Substitutions in a nanobody against an ErfK/YbiS/YcfS/YnhG family protein

The target is an ErfK/YbiS/YcfS/YnhG family protein from Actinomycetes.

Target sequence: MKASQTGYRLVVARKDHRLRVYDKQAVVLDEPTAVGTGDTPTPGGKFYLTELLQPRNPAGAYGPYAFGLSGFSTTLESFEGRAPVIGIHGTNQPNLLGQDVSHGCIRVSNDVITRLARLLPLGTPVEIVA

Starting nanobody, numbered sequentially rather than by an antibody scheme: QVQLVESGGGLVQAGGSLRLSCAASGSNYSKKKDGWYRQAPGKQRELVAVIKSGGLAFYADSVEGRSTISSDNAKNTVYLQLSSLKPEDTAVYYCNATYTHPGFPDFDAVYWGQGTQVTVSS

In silico complex, binder last:
């Protein structure tokens, strides 16, 4: 697979509950998120988009699309000696955006995840900050 | 990982024809469907055609009667034949493929190609 030659990168700011897409230096998307609870936090660090998934029920908890993230996380809530799997996906509870409510995944509105699914190639870097 | 590469775009006069190809390589997940989409400048990406693994095809109204989607499973390649081309067909054409994901039973894996430019002159 050819690595992304675009200038796109994702930045998730957990305290602000924002997901931003940069095209080089320009912010081309800035939208609210839900992130993990204090007990099941969304881990910080540097990741990249590895898979684009389409849930068979787009009205369900994941919405119409989900991205998988790759990279190692040092979260306290790892899966029995395996690195946790973290995703960015839609939601059937958009009223919870802006809150710390997930089990670690990053949620955005369904319109936003659909735009991301059509905009971002796999391999796009993702940085998750406080 | 599946990689999709489009080819066959270019400059063509109105009334002409083109065949776009989408070659897949990589993972051997079970294929569910292939699609072609297009995006004109300043517009959103729109569906052109889709073919399901059983051969059933669907077309957007804007290209019905002027397009044919087909697949060659031996070559892992999907084609879009466009005919009676109009300037309004000018766009970047993207292929898309959807596979059953073996590890996540409620999800399909989705891949996009990089796009190939089609320009239809008057």
């Amino acid at each position: 697979m050819k690595a992304s030659q675009t200038g796109y990168r994702l930045v998730v700011a957990r305290k602000d509950h924002r997901l931003r897409v940069y095209d080089k230096q320009a912010v081309v998307l800035d939208e609210p998120t839900a992130v993990g609870t204090g007990d099941t936090p969304t881990p910080g660090g540097k990741f990249y988009l590895t898979e684009l998934l389409q849930p068979r029920n787009p009205a369900g908890a994941y919405g119409p699309y989900a991205f998988g993230l790759s990279g190692f996380s040092t979260t306290l809530e790892s899966f029995e000696g395996r690195a946790p799997v973290i995703g960015i996906h839609g939601t059937n509870q958009p009223n919870l955006l802006g809150q710390d409510v997930s089990h670690g995944c990053i949620r955005v509105s369904n319109d936003v995840i659909t735009r991301l699914a059509r905009l971002l190639p796999l391999g796009t870097p993702v940085e998750i900050v406080a | 990982q599946v990689q999709l590469v489009e080819s066959g775009g270019g400059l063509v006069q109105a009334g002409g024809s083109l065949r776009l190809s989408c070659a897949a390589s990589g993972s051997n997940y079970s294929k569910k469907k292939d699609g072609w989409y297009r995006q004109a400048p300043g517009k959103q990406r729109e569906l052109v055609a889709v073919i399901k693994s059983g051969g059933l095809a669907f077309y957007a109204d804007s290209v019905e009667g002027r397009s044919t989607i087909s697949s060659d499973n031996a070559k892992n390649t999907v084609y879009l034949q466009l005919s009676s081309l109009k300037p309004e067909d000018t766009a970047v054409y993207y292929c898309n493929a959807t596979y059953t994901h073996p590890g996540f039973p409620d999800f399909d894996a989705v891949y996009w190609g990089q796009g190939t430019q089609v320009t239809v002159s008057s």

Every structure and change in binding described here comes from computation, not experiment.

1. What happens with Tyr29Phe in the binder's CDR1, where the tyrosine only grazes target Glu51? The variant ties by the score, so the starting design remains the reference. Phe29 makes no lasting contact with the target, which suggests that the lost hydroxyl contributes little.

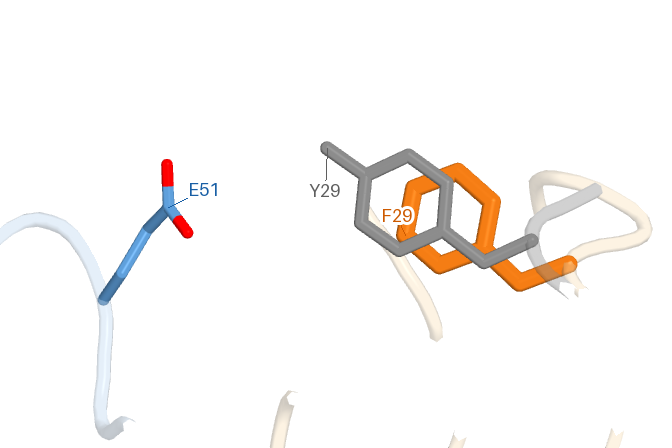
Tyr29Phe and target Glu51, with the old side chain gray, the new one orange and the target blue. Only one of the repeated predictions is pictured each time, with dashes for its possible hydrogen bonds; the text counts only contacts that most of the models share.

2. How does Phe104Tyr + Asp108Tyr fare in CDR3, where Phe104 brushes target Leu53, and Asp108 has a backbone hydrogen bond with target Gln54 and a salt bridge with Arg56? It is superior by the score and becomes the reference. Tyr104 rests on target Pro84, while Tyr108 keeps the backbone bond, lies against target Gln54 and Arg56, and hydrogen-bonds to that arginine. Binder Trp112 also meets target Arg118, and binder Lys32 no longer sits near the like charge of Arg56. Broader packing may explain the gain, though neither tyrosine can be credited alone.

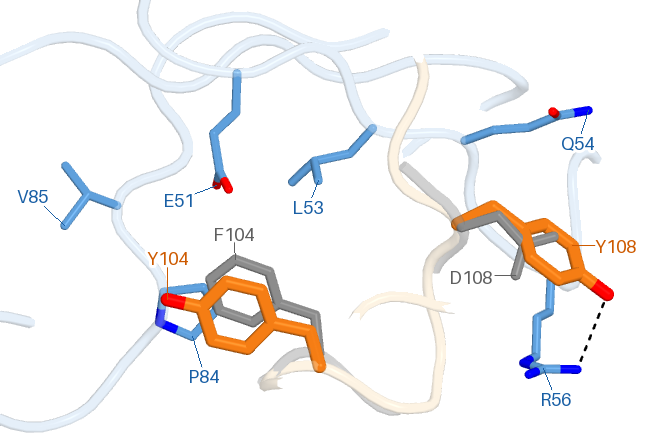
Phe104Tyr + Asp108Tyr, with target Leu53, Gln54, Arg56 and Pro84.

3. What about Phe107Glu + Ala109Val, also in CDR3? Phe107 nestles against target Leu53, Pro55, Tyr62 and Ile86, and Ala109 skims Leu52 and Leu53. By the score the variant is far inferior, and it is dropped. The nanobody cannot be placed reliably on the target, probably because a charged glutamate suits that hydrophobic patch poorly, although the valine may share the blame.

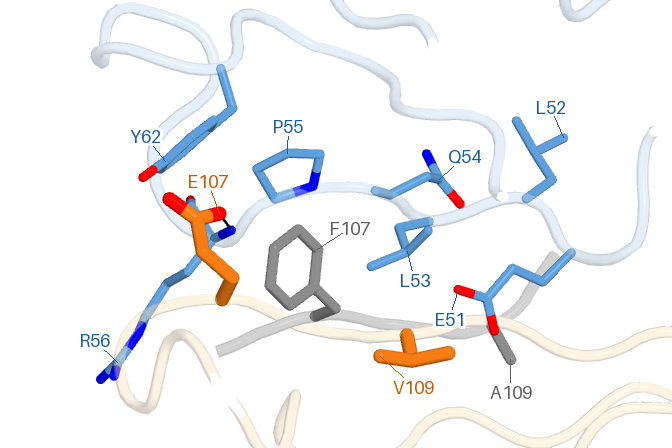
Phe107Glu + Ala109Val, with target Leu52, Leu53, Pro55 and Tyr62.

4. What comes of Tyr29Phe + Ser30Pro + Thr98Ala? The two CDR1 residues have no persistent contact with the target, and Thr98 in CDR3 just reaches target Gln54. The combination is superior by the score, and all three substitutions enter the reference. The new residues touch no more than the old, while binder Gln44 gains packing with target Arg115 and binder Tyr108 loses its packing with Gln54. These contacts do not clearly explain the gain; proline may stiffen CDR1, but that is conjecture.

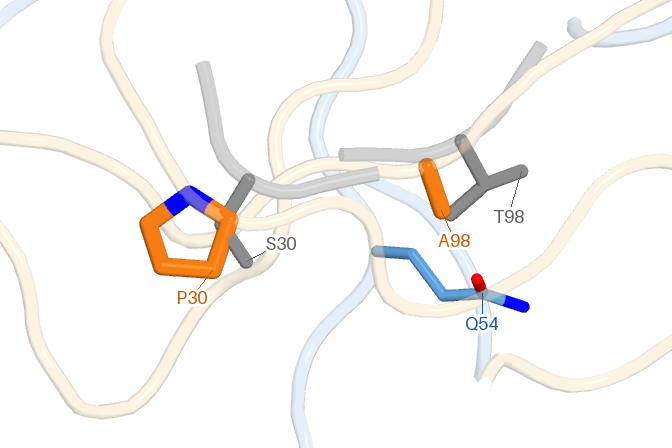
Ser30Pro and Thr98Ala, with target Gln54.

5. Where does Lys33Leu + Asp106Glu lead, given that Lys33 in CDR1 lightly touches target Gln54 and Asp106 in CDR3 bonds backbone to backbone with target Arg56? The result is inferior by the score, and the reference stands. Leu33 has no stable contact, while Glu106 preserves both the backbone bond and the charge. So little changes at the interface that the cause is unclear.

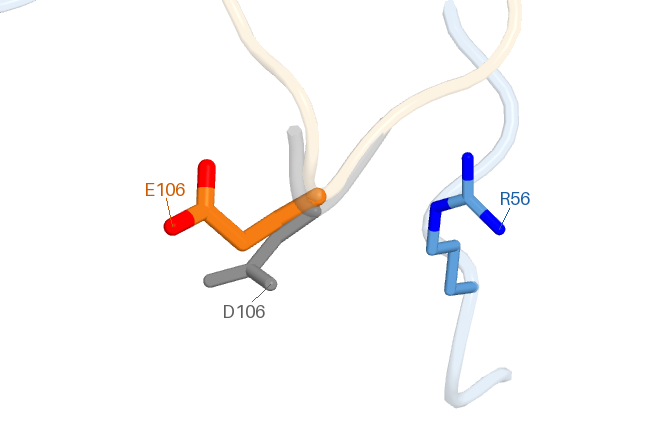
Asp106Glu, with target Arg56.

6. What would you expect from Asn28Thr + Lys31Leu + Ala109Arg? The first two sites, in CDR1, do not engage the target, and Ala109 brushes target Leu52 and Leu53. This variant proves inferior by the score and is set aside. Thr28 and Leu31 remain unengaged, while Arg109 forms a salt bridge with target Glu51. Binder Tyr104 gains packing with target Arg82, and binder Gln44 leaves target Arg115. A new salt bridge evidently does not guarantee stronger predicted binding, though the cost could lie in CDR1.

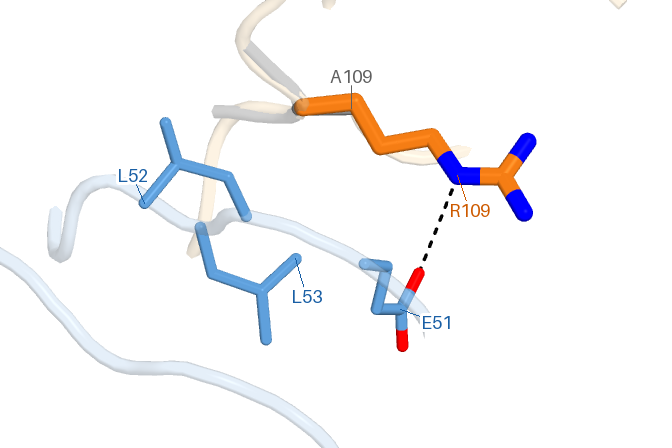
Ala109Arg, with target Glu51, Leu52 and Leu53.

7. What does Lys32Tyr do in CDR1, where the lysine has no regular partner on the target? It is superior by the score and joins the reference. Tyr32 makes only a glancing contact with target Gln54, which hardly accounts for the result. Perhaps the ring supports the neighbouring binder loops, or fills space at the rim of the interface.

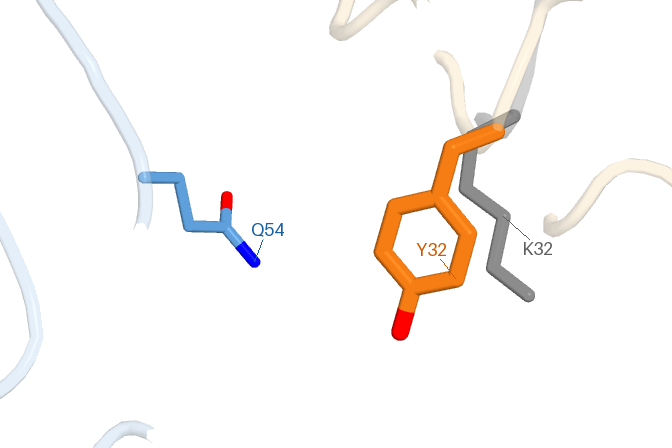
Lys32Tyr, with target Gln54.

8. And if Tyr32Leu replaces that ring, which grazes target Gln54, with a branched aliphatic side chain? By the score leucine is inferior, so tyrosine stays. Leu32 has no sustained contact, and binder Val110 also loses its packing against Gln54. Since leucine is uncharged too, the benefit of tyrosine probably involves its ring or hydroxyl, beyond simply removing the lysine's charge.

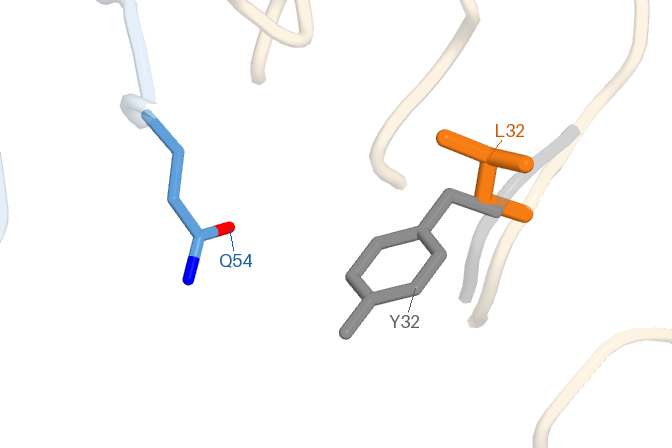
Tyr32Leu, with target Gln54.

9. How does CDR3 take Tyr104Trp + Pro105Leu + Asp106Leu? In the reference, Tyr104 lies on target Pro84 and hydrogen-bonds to the backbone of Ala83, while binder Pro105 and Asp106 bond to target Arg56 through their main chain. The variant is inferior by the score and is not kept. Both leucines retain those main-chain bonds, but Trp104 settles on target Leu53 instead, and binder Tyr108 loses its hydrogen bond to Arg56. The added hydrophobic bulk seems not to repay the lost polar contacts.

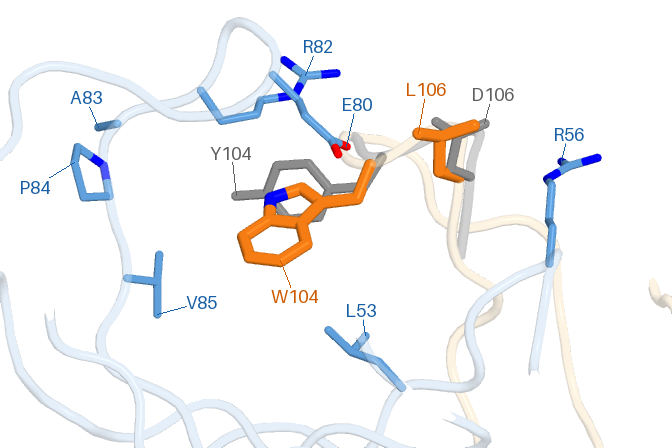
Tyr104Trp and Asp106Leu, with target Leu53, Arg56, Ala83 and Pro84.

10. What follows from Lys33Ser + Gly103Glu + Ala109Arg? Lys33 now hydrogen-bonds to target Gln54, Gly103 in CDR3 has no firm contact, and Ala109 skims target Leu52 and Leu53. The variant is about level by the score, leaving the reference unchanged. Neither Ser33 nor Glu103 engages the target, and Arg109 again pairs with target Glu51. The bond gained may offset the bond lost, or neither may matter much.

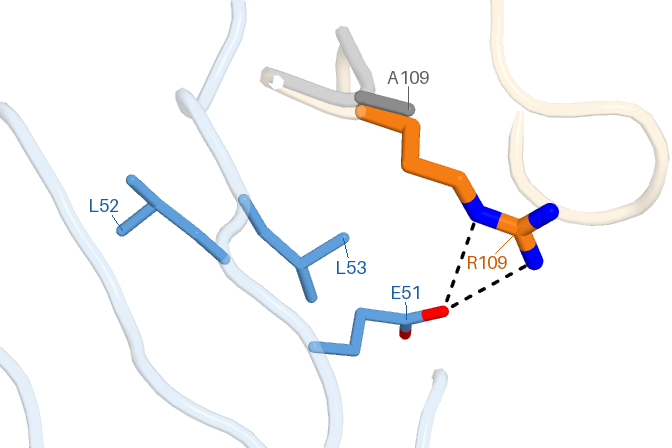
Ala109Arg, with target Glu51, Leu52 and Leu53.

11. What is the effect of Tyr104Val + Tyr108Ser, where the first tyrosine contacts target Ala83 and Pro84 and the second contacts target Gln54 and Arg56? The reference holds, as the variant is far inferior by the score. No dependable model of the complex emerges. These short side chains presumably cannot reproduce the rings' packing or the reach of their hydroxyls, though the two losses cannot be separated.

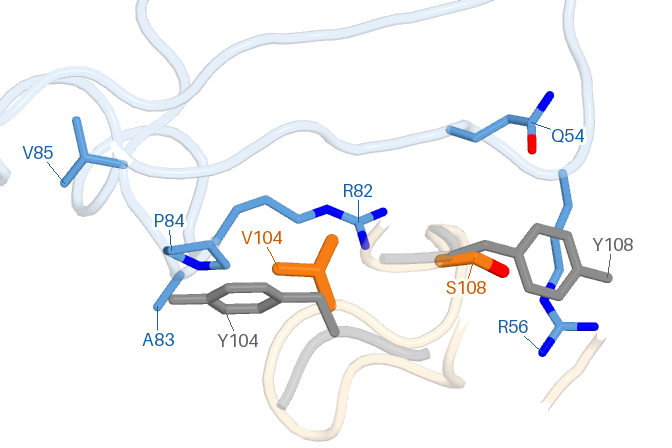
Tyr104Val + Tyr108Ser, with target Gln54, Arg56, Ala83 and Pro84.

12. How about Asp106Gln + Phe107Met + Tyr108Asp? Asp106 bonds to the backbone of target Arg56, Phe107 covers the target's hydrophobic patch, and Tyr108 lies across target Gln54 and Arg56. Far inferior by the score, this variant is discarded. Yet the backbone bonds survive, Met107 touches the same residues as phenylalanine, and Asp108 forms a salt bridge with Arg56, which binder Tyr32 and Thr100 now contact too. Apart from lost packing between position 108 and Gln54, the contacts reveal little damage. Flat, rigid rings may simply fit these surfaces more closely.

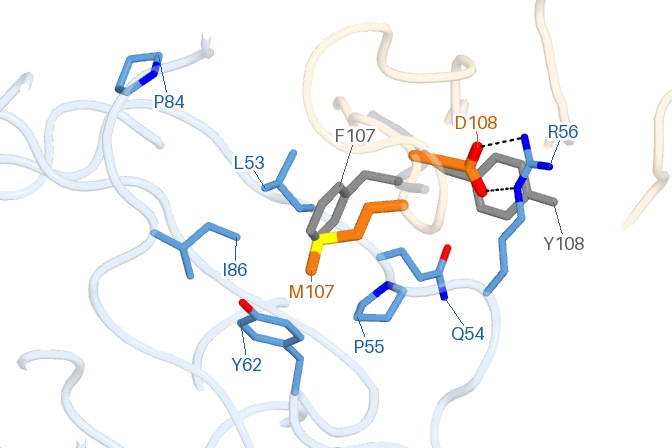
Phe107Met and Tyr108Asp, with target Leu53, Gln54, Pro55, Arg56, Tyr62 and Ile86.

13. What does Lys33Ser + His101Trp + Tyr108Glu bring? Lys33 bonds to target Gln54, His101 in CDR3 both leans on and hydrogen-bonds to target Glu51, and Tyr108 engages Gln54 and Arg56. The outcome is far inferior by the score, and nothing carries forward. The binder's placement is too uncertain to read new contacts. Because Ser33 is tolerated in variant 10, suspicion falls on the bulky tryptophan, the loss of Tyr108, or both.

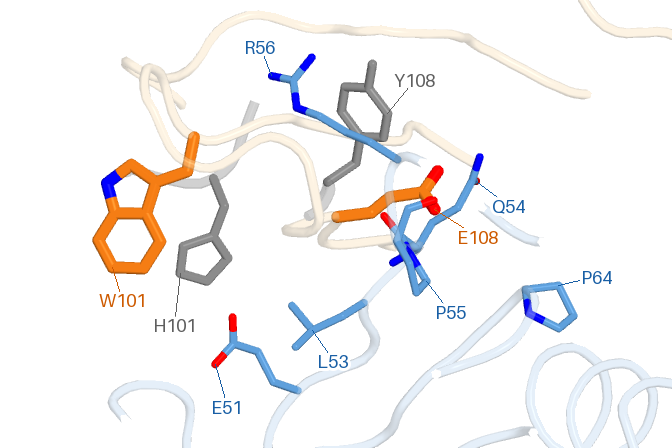
His101Trp and Tyr108Glu laid onto the reference's pose, with target Glu51, Leu53, Gln54 and Arg56.

14. What does Gly103Glu do on its own, at a CDR3 site without a consistent target contact? The two designs are comparable by the score, and the reference keeps glycine. Glu103 only flicks against target Arg82 and Ala83 and forms no salt bridge, so it is probably too exposed to add much.

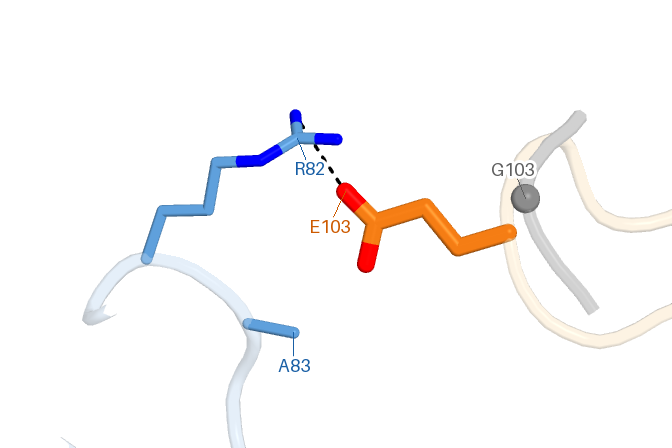
Gly103Glu, with target Arg82 and Ala83.

15. How does Thr100Leu + His101Lys + Phe107Val compare? In CDR3, Thr100 grazes target Arg56, His101 bonds to target Glu51, and Phe107 spans target Leu53, Pro55, Tyr62 and Ile86. The variant is inferior to the reference by the score and is not adopted. Leu100 makes no lasting contact, Lys101 forms a salt bridge with Glu51 and rests on Leu53, and Val107 reaches only Pro55. Poorer coverage of the hydrophobic patch is a likely cause.

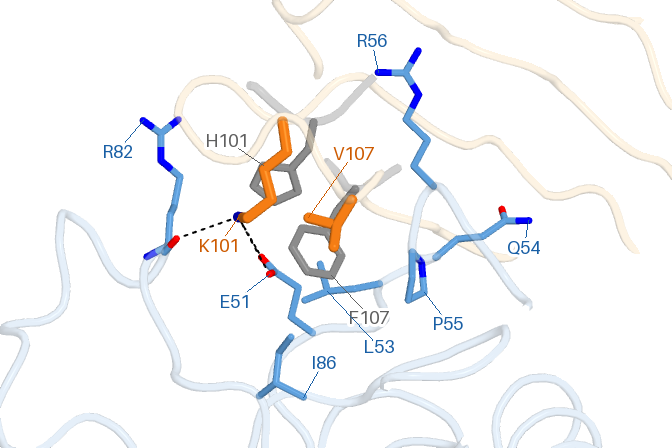
His101Lys and Phe107Val, with target Glu51, Leu53, Pro55 and Ile86.

The best design overall is variant 7, which is far superior to the start by the score and has a confidently predicted interface. It carries Tyr29Phe + Ser30Pro + Lys32Tyr + Thr98Ala + Phe104Tyr + Asp108Tyr.

Final sequence: QVQLVESGGGLVQAGGSLRLSCAASGSNFPKYKDGWYRQAPGKQRELVAVIKSGGLAFYADSVEGRSTISSDNAKNTVYLQLSSLKPEDTAVYYCNAAYTHPGYPDFYAVYWGQGTQVTVSS

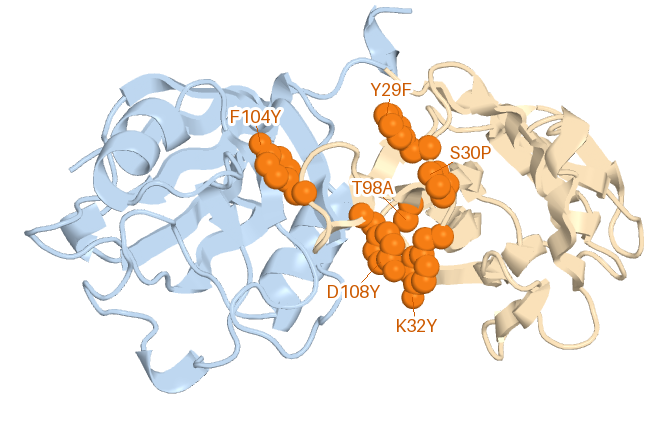
The whole final complex, with the target pale blue, the binder pale orange and the side chains that differ from the start as orange spheres.

What, then, does this target want? The predictions favor a CDR3 that runs along the target from Leu52 to Arg56, held by backbone hydrogen bonds from binder positions 105, 106, 108 and 110. On that frame they favor aromatic side chains: Phe107 for the patch of target Leu53, Pro55, Tyr62 and Ile86, Tyr108 for target Gln54 and Arg56, and Tyr104 for target Ala83 and Pro84. Binder His101 supplies a polar partner for target Glu51. These preferences are inferred from combined substitutions, whereas the advantage of tyrosine over lysine or leucine at binder position 32 is seen in isolation. The framework's Tyr37, Arg45 and Trp112 gather around target Arg118, with no alternatives tested.

The predictions argue against trading the CDR3 rings for small, flexible or acidic side chains, and they offer no support for replacing binder Asp106. Nor do they reward pursuing charge pairs at the expense of packing: no variant that adds a salt bridge to target Glu51 or Arg56 improves predicted binding.